# Side-chain swaps in an antibody Fv modelled against ThiS

The starting design was an antibody Fv that sat mainly on loops of the sulfur carrier protein ThiS from Saccharospirillum. All structures and binding effects here were predicted by a model, and experiments might show otherwise.

Target sequence: MKILCNGDHLEVASETTLDVALSDYLNSPGAAAQGGLAVACNGEVVPRHQWSHWLLAEGDRLELFTAVAGG

Starting design: VH: QVQLVQSGAEVKKPGSSVKVSCKASGGTFSYYVHHWVRQAPGQGLEYLGYILPIQDRINYNEKFKGRVTITADKSTSTAYMELSSLRSEDTAVYYCARRGDDSSYSAFAYWGQGTMVTVSS VL: DVVMTQSPLSLPVTLGQPASISCRSSQSLLSSSGYILLYWFQQRPGQSPRRLIYKASNRDSGVPDRFSGSGSGTDFTLKISRVEAEDVGVYYCMQGYSDPHTFGQGTKLEIK

In silico complex, binder last:
């Protein structure tokens, strides 16, 4: 299926979760463990604890941004 | 300890609808994909679609477009599959299945006992 | 839809002998993340399917080590090193790569 990530087209397999897609897009294993990242799916921020359960579907739009954490 | 318990067998007339339930126990119901699969007597397995309750994310096999409706009730930890405009070829055992607990592509780890739906005049 | 083709469709085997079931997909099942999205299920007579192998080669908990899965790309194999009486049933492969998920036709394993 096709999704958008910061405007870039990605093709992912059926039942791909957000954490897998993020790791693939960032070309870095364990990107989900990387601090300071936030992601919105179709305009809604997805809490980090849900990334491994959040399924993607055809046409989903991901927006990655740096969350400025205090400390 | 994940268990999926399905509703009992049903006999239906052509043109009617059937709604099969799948009550889940063990684990957090809303976080896991629930799939529906059917098997006609003496035949192979055929995929119907899924729901992920926390997102209300639903996907249907287009072969059943317009006839299948998949829903979930988070308060009862129960998934449902409804098939309308029943035909004799819809006679089958209907299974629910749930993804596994790991984070990556753990499809169909747990299965319900099946629900026989017989469509006859 | 991805077509899954199993062979043989009927597999009579002598108790204690090896058995091998082939599954071929109409396209690659390798995801961009490096996972091979191929699954094997066993359905004993009168029972629900049971997952044996996930992601081509990983045995589920409680599955005997005489079962093994292998293959990549489009060609996959389920092997049983020594068939036992409880192995009687129908075996299905399934692809998890694209929607809708699709199954092979099934291979009926019987003891001679």

With each chain numbered sequentially, the interface had two main patches. Heavy-chain CDR-H1 and CDR-H2 covered target His53 to Asp60, with several side chains gathered around Leu55. CDR-H3 and the light chain met target Ala13 to Asp24, where Glu15 formed hydrogen bonds with heavy-chain His35 and light-chain His101.

## Round 1: heavy-chain S103E, light-chain S98D

Heavy-chain S103E with light-chain S98D left computed binding about level, and the starting design was retained. Position 103 made no lasting target contact either way, and position 98 still only grazed target Ser14. Both sites were probably peripheral enough to tolerate a carboxylate.

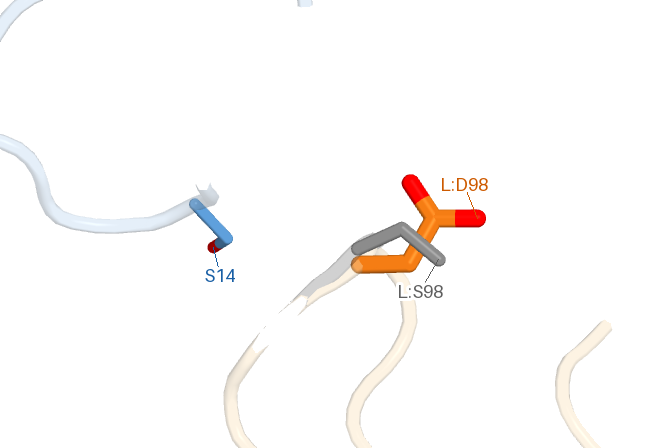
Light-chain S98D beside target Ser14, with the old side chain gray, the new one orange and the target blue. Dashes in these pictures mark polar contacts in a single prediction; the text goes by what most predictions agree on, which may be fewer bonds.

## Round 2: heavy-chain R57V, light-chain D99Y

Heavy-chain R57V with light-chain D99Y was far less likely to bind, by the model. Arg57 had formed a salt bridge with target Asp60, hydrogen-bonded to the Leu55 backbone and rested on Ala57, while Asp99 had bonded to target Ser14. The variant could not be placed reliably, so loss of these polar anchors was only an inferred cause.

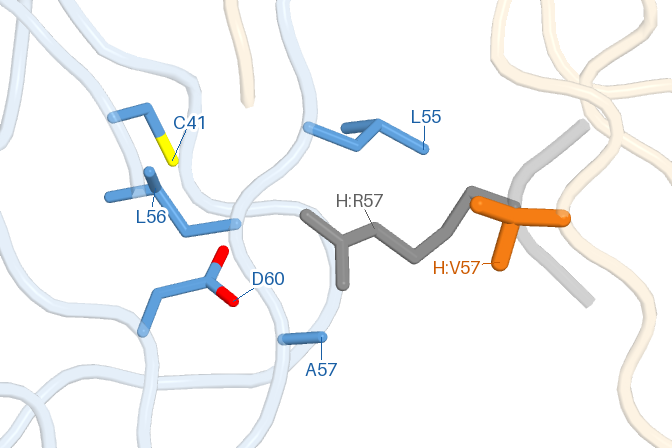
Heavy-chain R57V with target Leu55, Ala57 and Asp60.

## Round 3: heavy-chain L52K, light-chain S33G

Heavy-chain L52K and light-chain S33G sent computed binding sharply down. Lys52 kept leucine's contact with target Leu55 and added a hydrogen bond to the His53 backbone, while Gly33 lost only a marginal touch on target Val20. These contacts did not explain the drop, although partly burying a charge may have been costly.

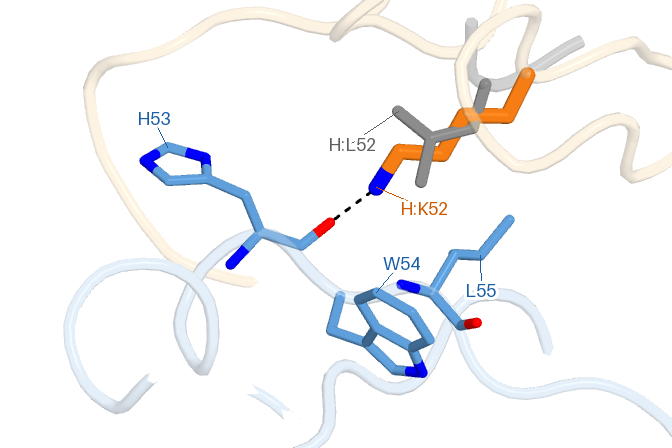
Heavy-chain L52K with target His53, Trp54 and Leu55.

## Round 4: heavy-chain Y50H and L52F

The heavy-chain pair Y50H and L52F underperformed in silico. Phe52 lay against target Leu55 as leucine had, but the smaller His50 lost tyrosine's contact with it, and heavy-chain Gln55 also stopped packing there. Thinner cover of this hydrophobic side chain plausibly contributed.

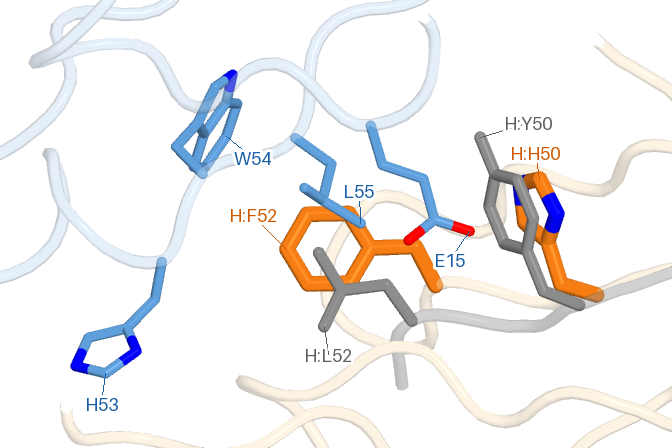
Heavy-chain Y50H and L52F with target Glu15, His53, Trp54 and Leu55.

## Round 5: heavy-chain Y32R and Y105P

Heavy-chain Y32R and Y105P together were expected to hurt binding severely. Tyr32 had leaned on target His53, and Tyr105 had spanned target Glu15, Thr16 and Val20, hydrogen-bonding to Thr16. No dependable complex emerged. Proline lacks both the aromatic surface and the hydroxyl, and may also have distorted CDR-H3.

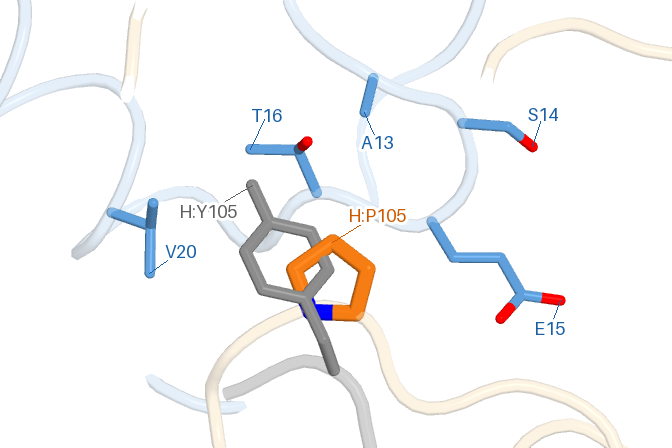
Heavy-chain Y105P with target Glu15, Thr16 and Val20.

## Round 6: heavy-chain Q55L, light-chain D99S

Heavy-chain Q55L with light-chain D99S was computed to be strongly unfavorable. Gln55 had rested against target Trp54 and Leu55 and bonded to the latter's backbone, which a leucine side chain cannot do. Serine might also fall short of target Ser14, the partner of Asp99, but the variant's placement was too uncertain to tell.

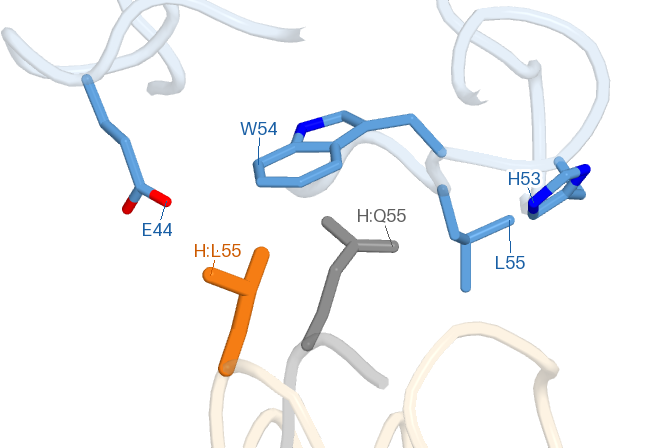
Heavy-chain Q55L with target His53, Trp54 and Leu55.

## Round 7: heavy-chain Y31V and S104D

With heavy-chain Y31V and S104D, computed binding went down. Val31 preserved the contact with target His53. Asp104 pressed more closely on target Val20 than serine had, but brought its negative charge near target Asp19, suggesting that repulsion outweighed the added packing.

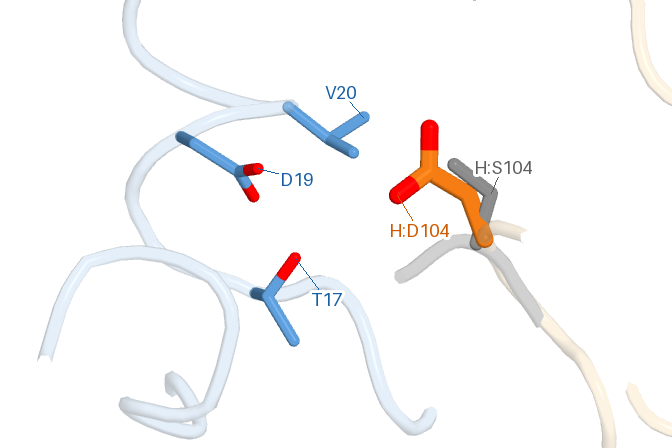
Heavy-chain S104D with target Thr17, Asp19 and Val20.

## Round 8: heavy-chain S103Y, light-chain G96D

Heavy-chain S103Y plus light-chain G96D underperformed badly in silico. Ser103 had no stable target partner and Gly96 only brushed target Ser14, so lost contacts offered little explanation. The larger side chains may have crowded the loops, though the model gave no trustworthy arrangement to check.

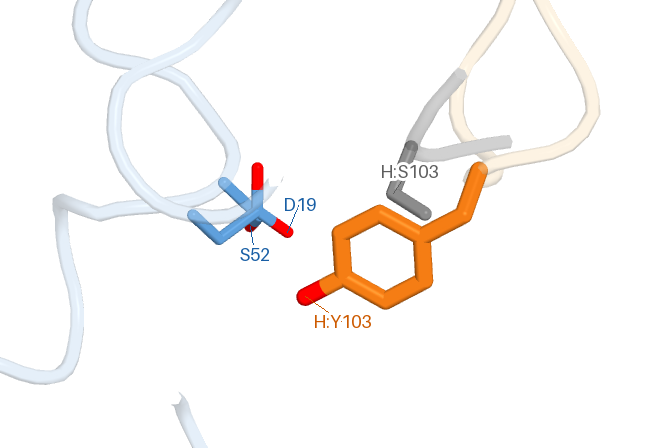
Heavy-chain S103Y, overlaid on the earlier design's pose, with target Asp19 and Ser52.

## Round 9: heavy-chain L52A, light-chain S33Y

Heavy-chain L52A with light-chain S33Y was computed to be roughly neutral and was not carried forward. Ala52 gave up the contact with target Leu55, whereas Tyr33 turned a glancing approach into packing against target Thr16, Val20 and Asp24. Heavy-chain Ile54 also settled against target Gln50, so gains and losses may have cancelled.

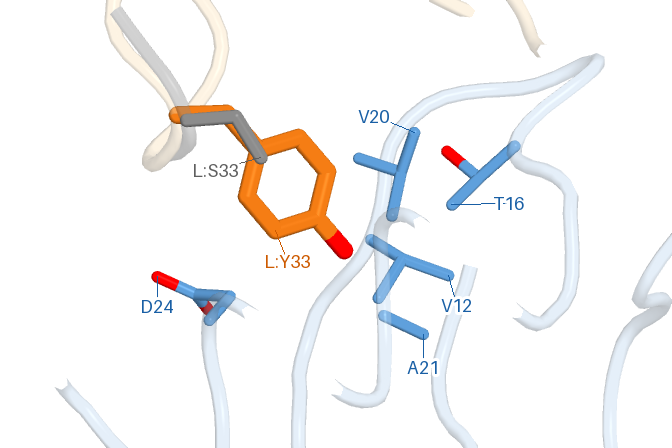
Light-chain S33Y with target Thr16, Val20 and Asp24.

## Round 10: heavy-chain L52Y and I54Q

Heavy-chain L52Y with I54Q outperformed the starting design in silico and became the best design so far. Tyr52 kept the packing against target Leu55 and added hydrogen bonds to the His53 and Leu55 backbones. Gln54 bonded to target Gln50, which isoleucine had scarcely reached. Heavy-chain Tyr50 and Gln55 stopped packing against target Leu55, but the new polar contacts apparently more than compensated.

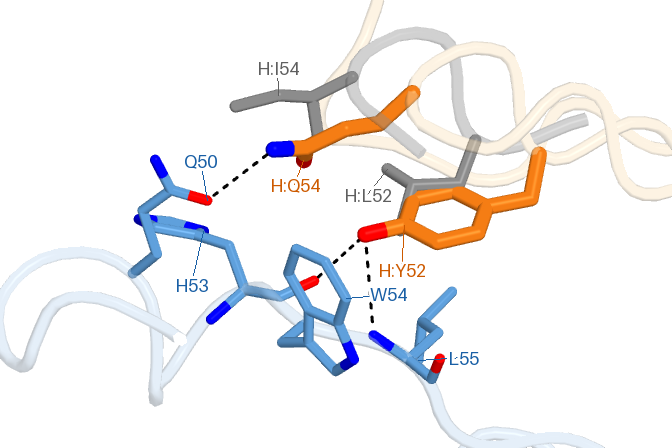
Heavy-chain L52Y and I54Q with target Gln50, His53 and Leu55.

## Round 11: light-chain Y97F and H101Q

Light-chain Y97F and H101Q made binding much less likely, by the model. Tyr97 had lain against target Ala13 and shared a backbone hydrogen bond with Ser14, while His101 had bonded to target Glu15. Phenylalanine could in principle keep both Tyr97 contacts, casting suspicion on H101Q, but the swaps were not separated and the binding mode was unresolved.

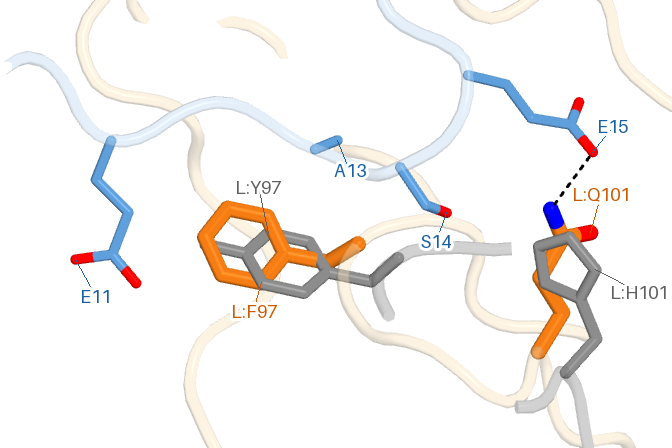
Light-chain Y97F and H101Q with target Ala13, Ser14 and Glu15.

## Round 12: heavy-chain Y52R, light-chain S31G

Heavy-chain Y52R with light-chain S31G lowered computed binding steeply. Arg52 stretched along target His53, Trp54 and Leu55, keeping the backbone bond to His53 but not to Leu55. Gly31 lost a faint touch on target Ala13. Several contacts were gained elsewhere, so contacts explained the fall poorly. As in round 3, a positive charge or a more flexible CDR-L1 may have been responsible.

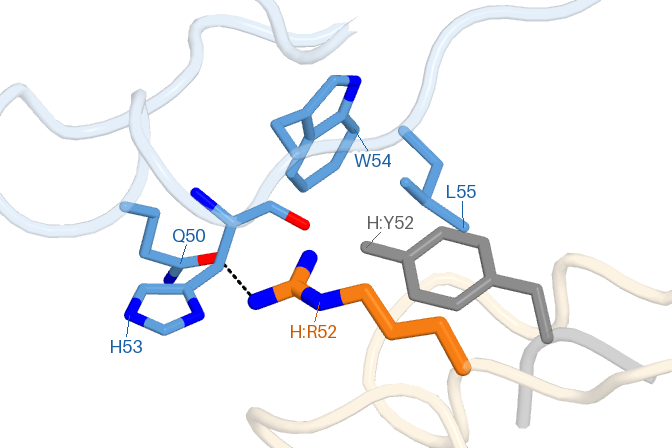
Heavy-chain Y52R with target His53, Trp54 and Leu55.

## Round 13: heavy-chain Y52L, light-chain Y97T

Heavy-chain Y52L combined with light-chain Y97T was expected to hurt binding. Leu52 still met target Leu55 but lost both hydrogen bonds to the target backbone. Thr97 kept the main-chain bond to target Ser14 but no longer covered Ala13. Either loss could have mattered.

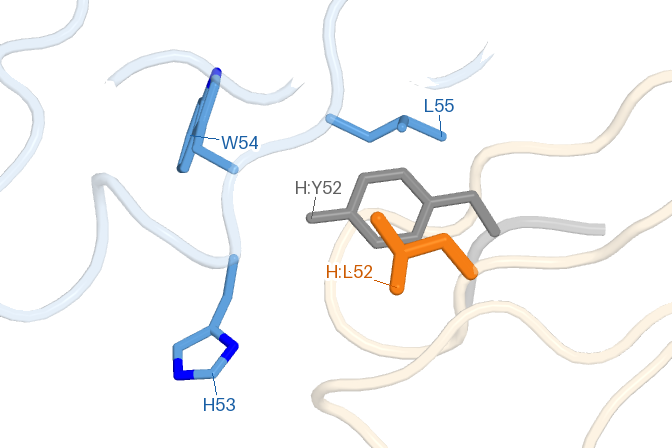
Heavy-chain Y52L with target His53, Trp54 and Leu55.

## Round 14: heavy-chain Y52H and A107S

With heavy-chain Y52H and A107S, computed binding went up, and both swaps joined Gln54 in the best design so far. His52 kept the bond to the target His53 backbone and the packing against Leu55, though not the Leu55 backbone bond. Heavy-chain Tyr50, Gln55 and Arg57 now closed around target Leu55, perhaps because the smaller ring left room. Ser107 added a hydroxyl that bonded to target Glu15, which alanine had merely skimmed.

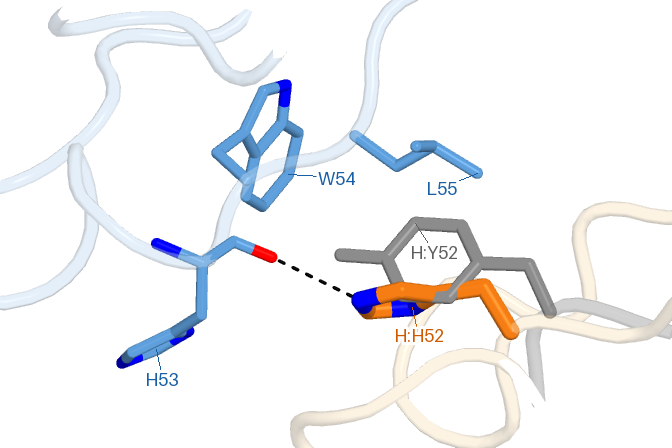
Heavy-chain Y52H with target His53, Trp54 and Leu55.

## Round 15: heavy-chain H52L and Q55N

Heavy-chain H52L and Q55N were computed to be highly unfavorable against the best design so far. Leu52 lost the bond to the target His53 backbone, and Asn55, a methylene shorter than glutamine, no longer held target Trp54 or Leu55. Heavy-chain Gln54 also lost its bond to target His53, and heavy-chain Arg57 its packing against target Leu55, suggesting that these contacts supported one another.

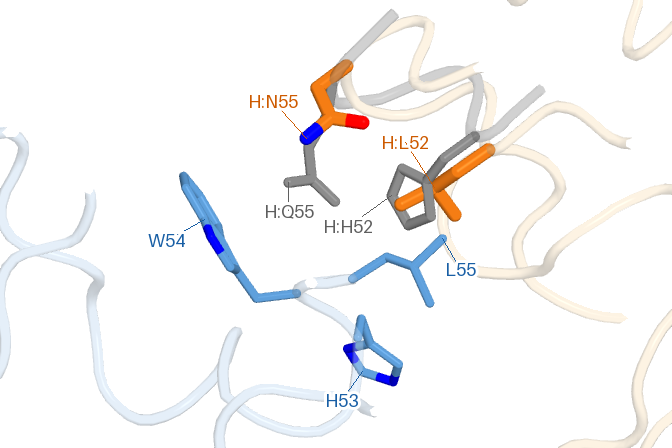
Heavy-chain H52L and Q55N with target His53, Trp54 and Leu55.

## Round 16: heavy-chain H52L and Q54I

Heavy-chain H52L and Q54I, which restored the original residues, greatly underperformed in silico. The aliphatic side chains could not replace the hydrogen bonds from His52 to target His53, or from Gln54 to target Gln50 and His53. Heavy-chain Arg57 also stopped packing against target Leu55, and renewed contact between heavy-chain Tyr32 and target His53 evidently did not compensate.

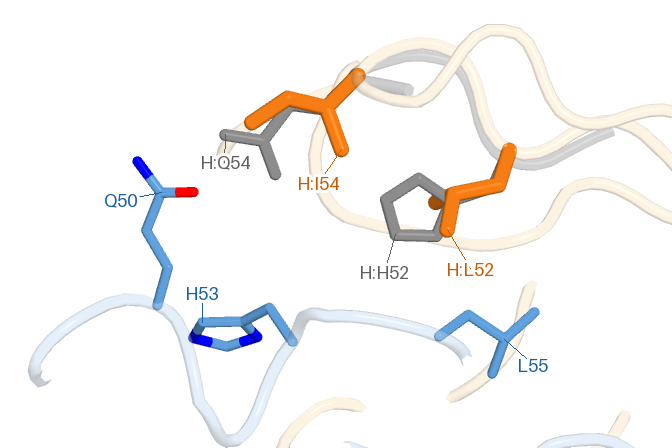
Heavy-chain H52L and Q54I with target Gln50, His53 and Leu55.

## The final design and what the predictions favored

The best design overall came from round 14. It carried heavy-chain L52H, I54Q and A107S, had a confidently modelled interface, and was far more likely to bind than the starting design, by the model.

Final design: VH: QVQLVQSGAEVKKPGSSVKVSCKASGGTFSYYVHHWVRQAPGQGLEYLGYIHPQQDRINYNEKFKGRVTITADKSTSTAYMELSSLRSEDTAVYYCARRGDDSSYSSFAYWGQGTMVTVSS VL: DVVMTQSPLSLPVTLGQPASISCRSSQSLLSSSGYILLYWFQQRPGQSPRRLIYKASNRDSGVPDRFSGSGSGTDFTLKISRVEAEDVGVYYCMQGYSDPHTFGQGTKLEIK

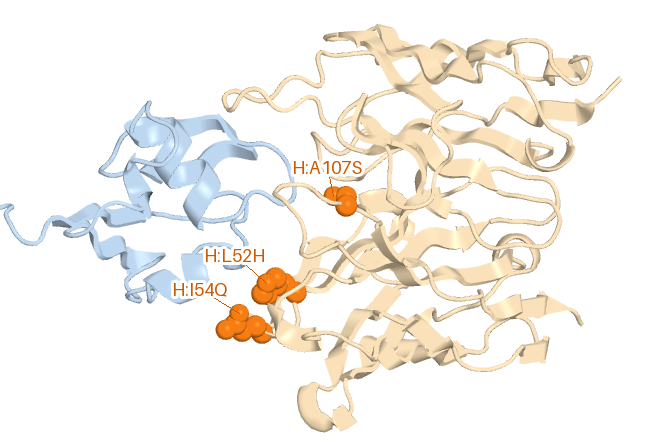
The final complex, with ThiS pale blue, the Fv pale orange and the side chains changed from the start as orange spheres.

Because swaps always came in pairs, preferences at single positions remained inferences. Around target His53 and Leu55, the predictions favored side chains that combined packing with hydrogen bonding. Heavy-chain position 52 suited a polar ring, histidine or tyrosine, alongside glutamines at 54 and 55. Heavy-chain Tyr31, Val33 and Tyr50 supplied further packing, and heavy-chain Arg57 paired with target Asp60.

At the other patch, the predictions favored hydrogen-bond donors around target Glu15, namely heavy-chain His35 and Ser107 and light-chain His101. Aromatic cover came from heavy-chain Tyr105 and light-chain Tyr97, while light-chain Asp99 and Ser32 served as polar partners for target Ser14 and Asp24.

The predictions disfavored designs with lysine or arginine at heavy-chain 52, aliphatic or shortened replacements for the CDR-H2 glutamines, a carboxylate near target Asp19, or proline at heavy-chain 105. An extra hydrogen bond was not enough by itself, and seemed to help when the side chain's charge and size also suited the site.